Sequence changes in a minibinder against the ocnus protein of Diptera

The target is ocnus, a member of the Janus/ocnus family from Diptera.

Target sequence: MVDAKLDALETVNIDEGRFKYILIKVYGKEQTDGTEPSKLIVRGFTRSGFHSDIYDEVTELLQPLGLDSECLGGGKIEHRPDLKHIRIFSYSQGFGKADHYEARKLLLTKYPDYKIEVSDSDAY

Starting design of the binder, 64 residues: SEDDAGLSPEERARRQAQRERRRRAQDQAMSRRFLAFIATTRSEGLREEAEQELAELRRRVAAR

Co-folded model of the target and the binder:
């Protein structure tokens, strides 16, 4: 593994309920061959009013670790652990629409027994 | 940053400059998206939300 801090970063950290989420690309330390390892992560919290609030919180945590990042878009998640259901939908006006199928793939690494649906419309 | 403690001044400066370039590019892209959305949406509620988010972005950029 080429970057221990990048590898230790949680792939998925989301609340329960309905909230805004973002898909984030996090960059690790540049390798000797000039390449930069990266990892996709999903974040979303009921406390966040805007998609940018999520990203501000995440970048504050990444800064002391020396990890750079880029937000690849957002949307909304409805997380019903009582039903083992997640629905991914909507978009971020500022960050754009995330690849919800990429987010689904990542969510399945934490919730492999869930039904995870993508509502891929342009509705907010 | 904890990882900056063992870095040369040149390495620390390079990492900081790269982070700043990415953040500036992202702020510019977000501003363009907000302005385009505000100009085209037919929803007053969504326009107001986007305007609030754009104003907050501008305050954060100005504070840097």
């Amino acid at each position: 593994m080429v970057d221990a801090k990048l590898d230790a970063l949680e792939t998925v950290n989301i609340d329960e309920g309905r909230f805004k989420y973002i898909l984030i690309k996090v960059y690790g330390k540049e390798q000797t061959d000039g390449t930069e390892p990266s990892k996709l992560i999903v974040r979303g919290f009921t406390r966040s009013g805007f998609h940018s609030d999520i990203y501000d919180e995440v970048t504050e945590l990444l800064q002391p670790l020396g990890l750079d990042s880029e937000c690849l878009g957002g949307g909304k998640i409805e997380h019903r652990p009582d039903l083992k259901h997640i629905r991914i939908f909507s978009y971020s006006q500022g960050f754009g629409k995330a690849d919800h199928y990429e987010a689904r793939k990542l969510l399945l690494t934490k919730y492999p027994d869930y039904k995870i649906e993508v509502s891929d419309s342009d509705a907010y | 940053s904890e990882d900056d403690a063992g870095l040369s001044p040149e390495e620390r400066a390079r990492r900081q400059a790269q982070r700043e370039r990415r953040r500036r590019a992202q702020d510019q892209a977000m501003s363009r998206r907000f302005l385009a959305f505000i100009a085209t949406t037919r929803s007053e509620g969504l326009r107001e939300e986007a305007e609030q988010e754009l104003a907050e972005l501008r305050r954060r950029v100005a504070a840097r």

Nothing here was measured in a laboratory: the structures are computed, and each effect was called from how well a structure prediction model rated the modelled interface.

1. With E49M, made on the starting design, binding was predicted to weaken. Residue 49 lies in the binder's second helix, where the glutamate formed a salt bridge with the target's K20. The methionine had no confidently modelled position at the interface. A likely reason is charge: methionine has none, so it cannot replace an ionic pair with a lysine. The starting design was kept, with E49 in place.

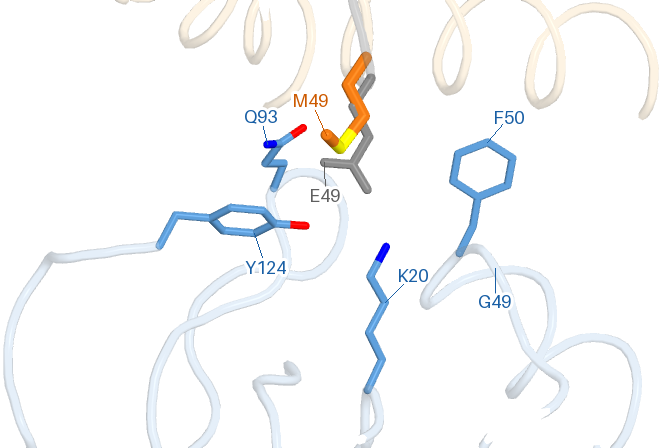
Close-up of E49M with the target's K20, F50 and Y124 among the residues drawn; the old side chain is gray, the new one orange and the target's residues blue. Here and below, any dashes link polar atoms that lie close in one sampled model; the text counts only contacts that most of the models share.

2. The E56K substitution was predicted to enhance affinity for the target. Position 56 is further along the second helix. The original glutamate rested against the target's F50 but also sat near D53, an acidic residue of like charge. The lysine instead formed salt bridges with both D53 and D56, and the binder's neighbouring E53 gained a hydrogen bond to the target's S52. The gain probably reflects the reversal of charge, which turned a repulsion into an attraction. E56K was carried forward.

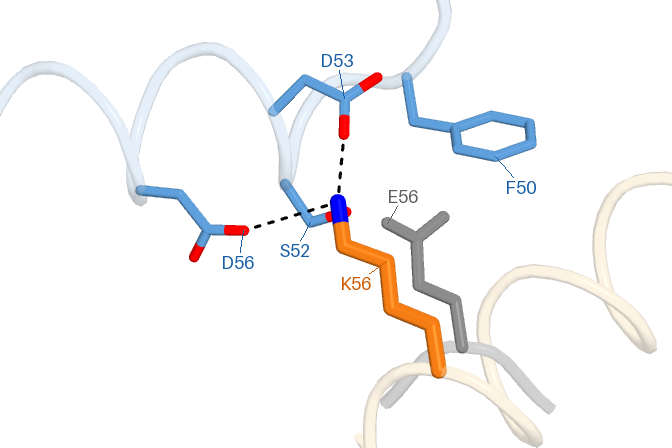
Close-up of E56K with the target's F50, S52, D53 and D56.

3. Judged against the best design so far, Q18E was predicted to confer diminished binding to the target. Q18, in the first helix, had only marginal contact with the target's E36 and D68, and the glutamate kept no steady contact at all. Elsewhere, the binder's R33 and E49 gained hydrogen bonds, while D3 lost its salt bridge with the target's K5 and S1 lost its hydrogen bond to the backbone of G66. The added negative charge close to two acidic target residues may account for the loss. Q18 was retained.

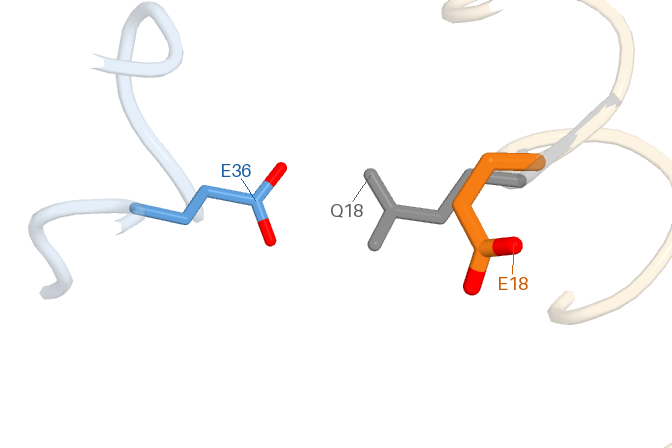
Close-up of Q18E with the target's E36.

4. A quick pass on R22G: the change was predicted to hurt binding, and by a large margin. R22 sits in the first helix, where it lay against the target's Y27 and formed salt bridges with E36 and D68. The glycine that replaced it could not be placed with confidence. Glycine has no side chain to offer, so the change presumably gave up both the ionic pairs and the contact with the tyrosine. The best design so far kept its arginine.

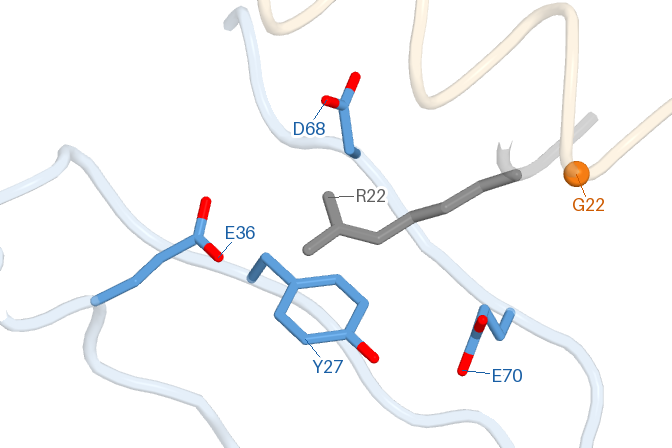
Close-up of R22G with the target's Y27, E36, D68 and E70.

5. F34L was predicted to improve binding. Residue 34 is in the first helix, and both the phenylalanine and the smaller leucine rested against the target's Q93 and G94. The direct contacts therefore do not explain the gain. Some differences appeared in the second helix, where the binder's Q52 came to lie against F50 and E53 made a hydrogen bond to the backbone of S52, while S1 lost its bond to the backbone of G66. Leucine's smaller size may have suited the site better, but that is only an inference. F34L joined E56K in the best design so far.

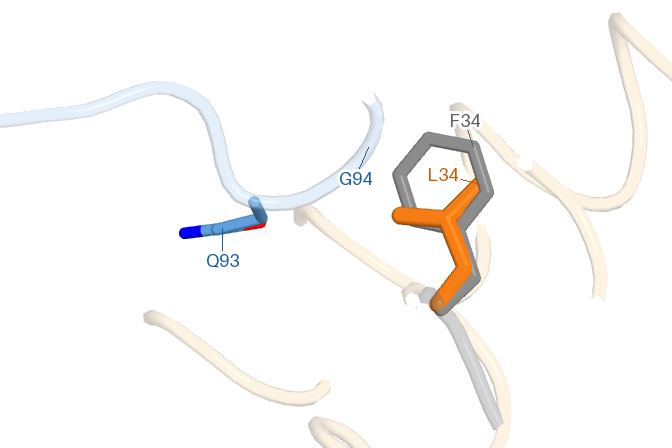
Close-up of F34L with the target's Q93 and G94.

6. With Q26Y, binding was predicted to weaken greatly. Q26, in the middle of the first helix, made a hydrogen bond to the target's Y55, others to the backbone of S69 and C71, and contact with E70. None of these was confidently kept by the tyrosine. Tyrosine is polar at its hydroxyl group but lacks glutamine's amide, and it is bulkier, so it was probably a poor substitute in a place where one side chain served several polar partners. Q26 stayed.

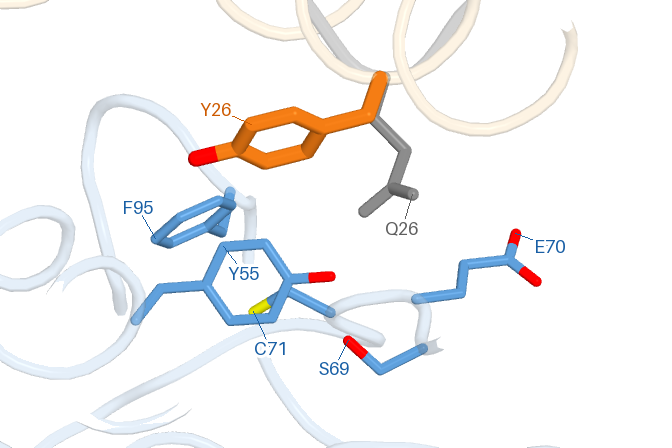
Close-up of Q26Y with the target's Y55, S69, E70, C71 and F95.

7. The E2K substitution was predicted to be neutral with respect to affinity for the target. E2 belongs to the loop that precedes the first helix and had only slight contact with the target's P64. The lysine had no steady contact. Even a full reversal of charge seems to have mattered little here, plausibly because the side chain had so little to do at the interface. The change was not carried forward.

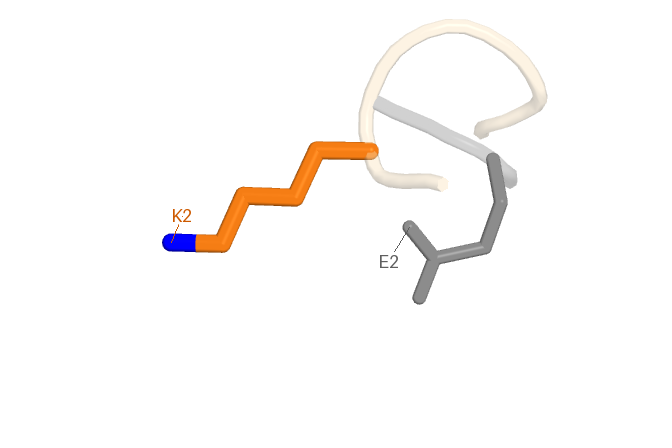
Close-up of E2K, with the old binder laid onto the new pose; no target residue is close enough to be drawn.

8. Judged against the best design so far, A50F was predicted to confer diminished binding to the target. A50, in the second helix, only grazed the target's Q93, whereas the phenylalanine lay firmly against Q93 and Y124. This local gain came with rearrangement elsewhere: the binder's Q26 lost its hydrogen bond to the backbone of S69 and its contact with E70, and R33 moved off G94, although E49 gained a hydrogen bond to Y124. The larger ring may have cost more among its neighbours than it earned itself. A50 was retained.

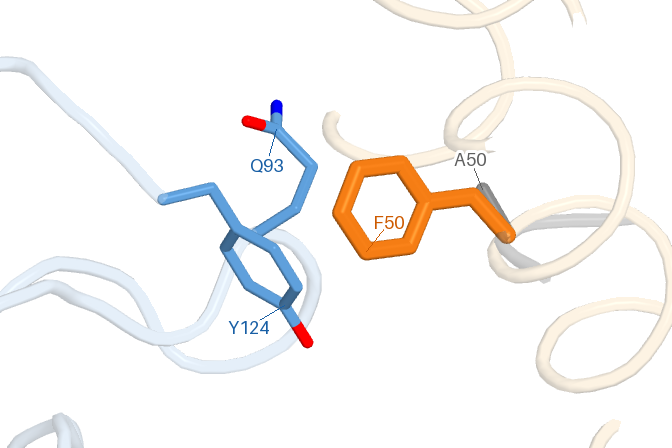
Close-up of A50F with the target's Q93 and Y124.

9. A quick pass on K56A: the change was predicted to hurt binding. It tested the lysine introduced in step 2, which by now made a hydrogen bond to the target's S52 as well as salt bridges with D53 and D56. The alanine kept no steady contact with the target. Being short and uncharged, it could not be expected to reach or pair with the two aspartates. K56 stayed in the best design so far.

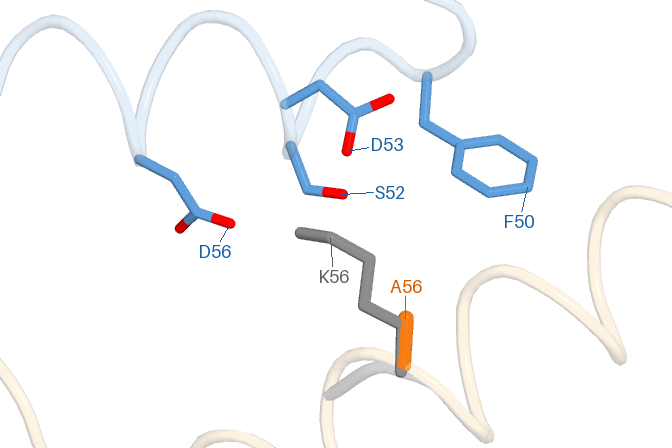
Close-up of K56A with the target's F50, S52, D53 and D56.

10. R14W was predicted to weaken binding. R14 is near the start of the first helix, where it formed a salt bridge with the target's E30. The tryptophan had only marginal contact with that glutamate. Its side chain is large and aromatic but carries no charge, so the loss of the ionic pair is the likeliest explanation. The arginine was kept.

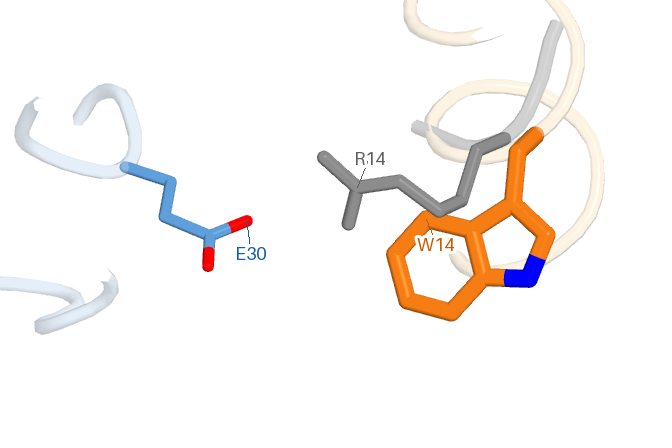
Close-up of R14W with the target's E30.

11. With R23S, binding was predicted to hold steady. R23, in the first helix, had slight contact with the target's T59, and the serine had none that lasted. The nearby Q26 of the binder shifted its contacts, gaining Y55, C71 and F95 while losing E70 and its hydrogen bond to the backbone of S69. A side chain with so small a part in the interface could probably be shortened at little cost. The best design so far was left unchanged.

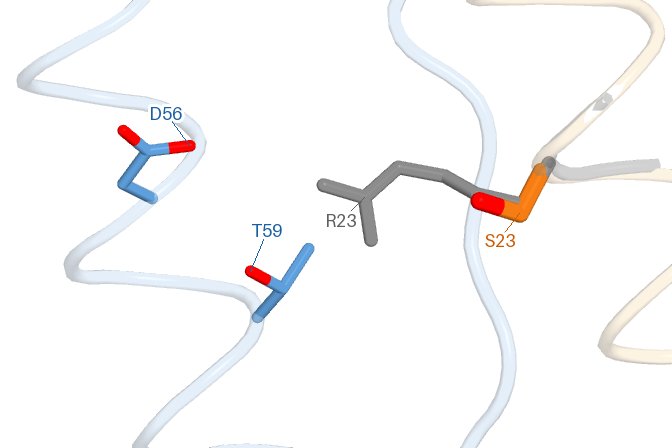
Close-up of R23S with the target's D56 and T59.

12. The R60K substitution was predicted to enhance affinity for the target. Residue 60 lies near the end of the second helix, and arginine and lysine alike formed a salt bridge with the target's D56. The positive charge was thus preserved. The binder's K56 also came to rest against F50, while its E11 now sat near E30, a pair of like charges. These contacts do not clearly show why lysine was preferred. R60K was carried forward.

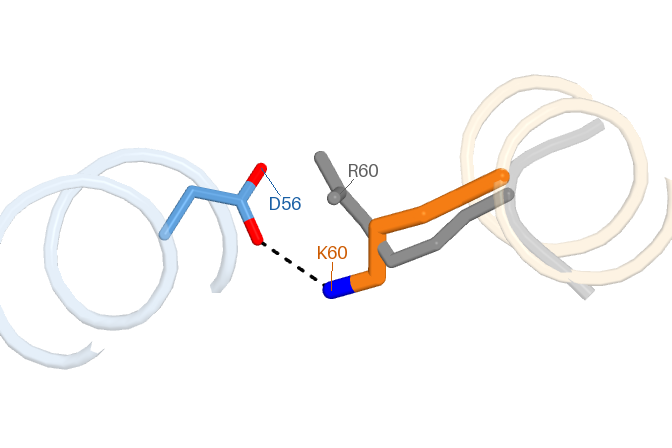
Close-up of R60K with the target's D56.

13. Judged against the best design so far, E2K/M30A was predicted to confer diminished binding to the target. In the loop, K2 again found no steady contact. In the first helix, M30 had lain against the target's G94 and F95, and the alanine only brushed G94. The binder's E53 also lost its hydrogen bonds to S52. E2K had been neutral alone in step 7, on an earlier design, so suspicion falls on M30A, whose small side chain offers less nonpolar surface to F95. Neither change was kept.

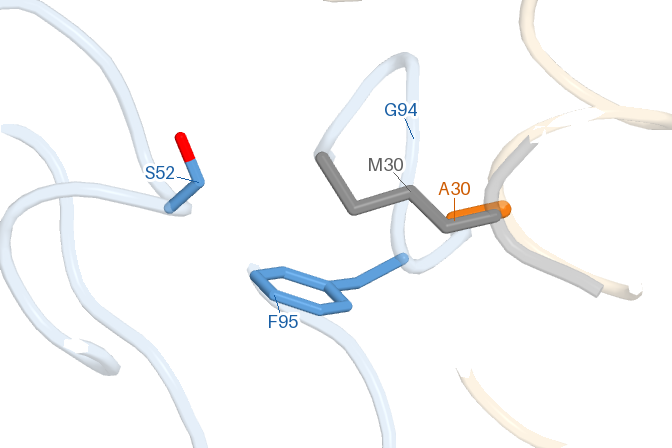
Close-up of M30A with the target's S52, G94 and F95.

14. A quick pass on R19M/F37N: the pair was predicted to help binding. Both positions are in the first helix. M19 still lay against the target's D68, as the arginine had. F37 had rested against Y91 and Q93, whereas N37 made a hydrogen bond to the backbone of Q93. The binder's L46 also gained contact with Q93, including a hydrogen bond from its own backbone, and E49 gained one to Y124. Asparagine's polar side chain may suit this spot, but the two changes were never separated, so neither can be credited alone. Both were carried forward.

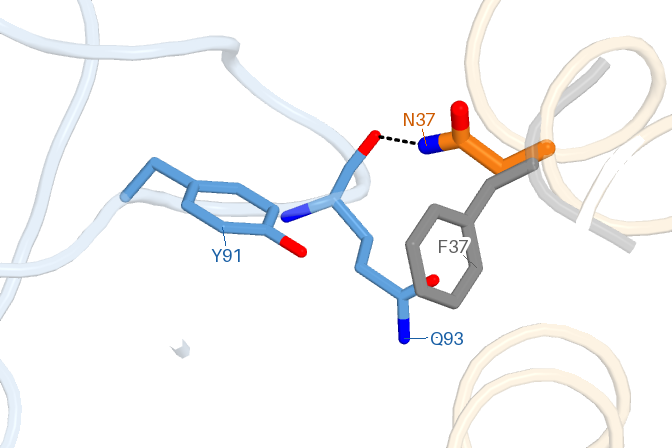
Close-up of F37N with the target's Y91 and Q93.

15. D3E was predicted to have no effect on binding. In the best design so far, D3, in the loop before the first helix, lay against the target's K29 and made a hydrogen bond to it through its own backbone. The glutamate turned to K5 instead, forming a salt bridge. Both side chains are acidic and both target residues are basic, so one favourable contact may simply have been exchanged for another. D3 was retained.

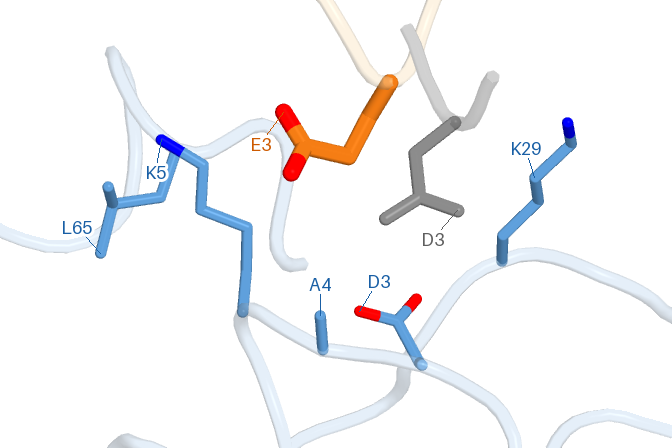
Close-up of D3E with the target's K5 and K29 among the residues drawn.

16. With D3T/M30R, binding was predicted to hold steady. T3 lost the contacts with the target's K29. R30 kept contact with F95 but not with S52 or G94, and the binder's E53 lost its contact with F50 and its hydrogen bond to the backbone of S52. In partial exchange, R33 gained contact with Q93 and a hydrogen bond to the backbone of G94. These gains may have offset the losses, though the joint test cannot show what each change did. Neither was adopted.

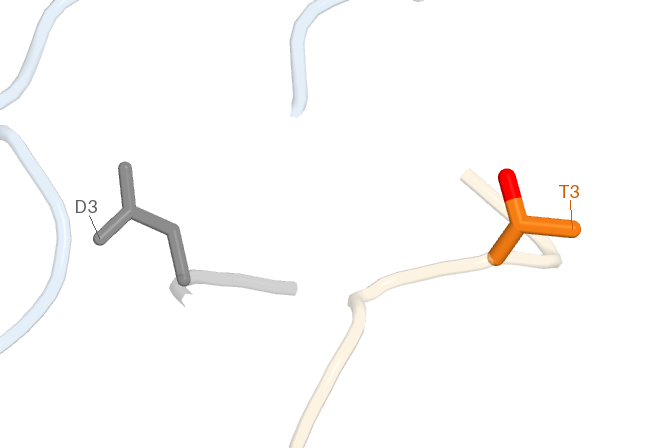
Close-up of D3T, with the old binder laid onto the new pose; no target residue is close enough to be drawn.

17. The R33Y/E53R substitution was predicted to reduce affinity for the target severely. R33, in the first helix, had lain against the target's G94, F95 and G96. E53, in the second, had rested against F50 and S52 and made hydrogen bonds to S52, including its backbone. Neither replacement was placed with confidence. E53R reversed a charge and R33Y removed one, so the existing contacts were probably hard to replace, but the share of each change in the loss is unknown. R33 and E53 both stayed.

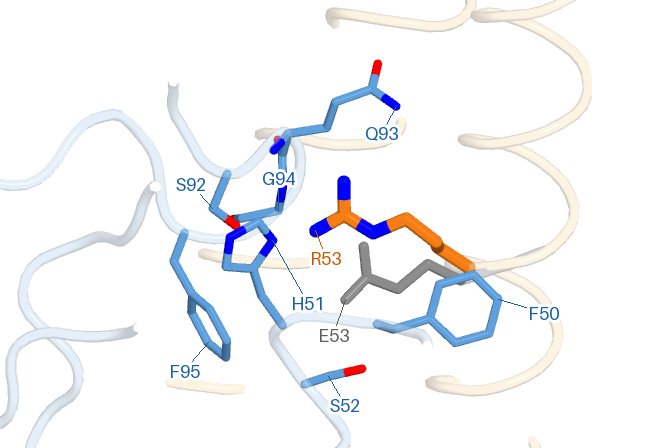
Close-up of E53R, with the variant laid onto the earlier design's pose, showing the target's F50, S52 and F95 among the residues drawn.

The best design overall was therefore the one reached in step 14, which carries R19M, F34L, F37N, E56K and R60K. It was predicted to bind far better than the starting design, with a confidently modelled interface.

Final sequence: SEDDAGLSPEERARRQAQMERRRRAQDQAMSRRLLANIATTRSEGLREEAEQELAKLRRKVAAR

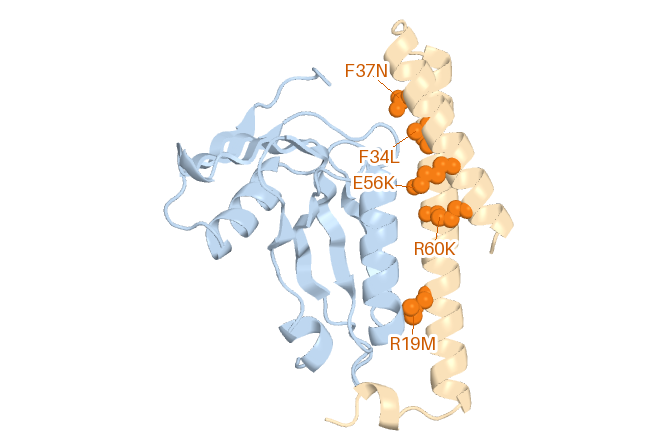
The whole final complex, with the target in pale blue, the binder in pale orange and the side chains that differ from the starting design as orange spheres.

For this target, the predictions favor matching charge at several points. Position 56 should carry a lysine facing D53 and D56, since both glutamate and alanine fared worse there. Position 60 should also be basic, with lysine preferred to arginine. R22 is best kept for E36 and D68, R14 for E30, and E49 for K20. Extra negative charge at position 18, near E36 and D68, is best avoided.

Elsewhere, shape and polarity seem to matter more. Q26 should remain an amide that can serve Y55 and the backbone of S69 and C71. Leucine is favored over phenylalanine at position 34, against Q93 and G94, and position 50 is better left small. At position 30, a long side chain that reaches F95 looks safer than alanine, though both tests there were made alongside other changes. Methionine at 19 and asparagine at 37 are supported only as a pair. R33 and E53 should not be replaced together by tyrosine and arginine, and which of them matters more remains open.

Positions 2 and 23 appear tolerant, as does position 3 toward glutamate, so they offer room for changes made for other reasons.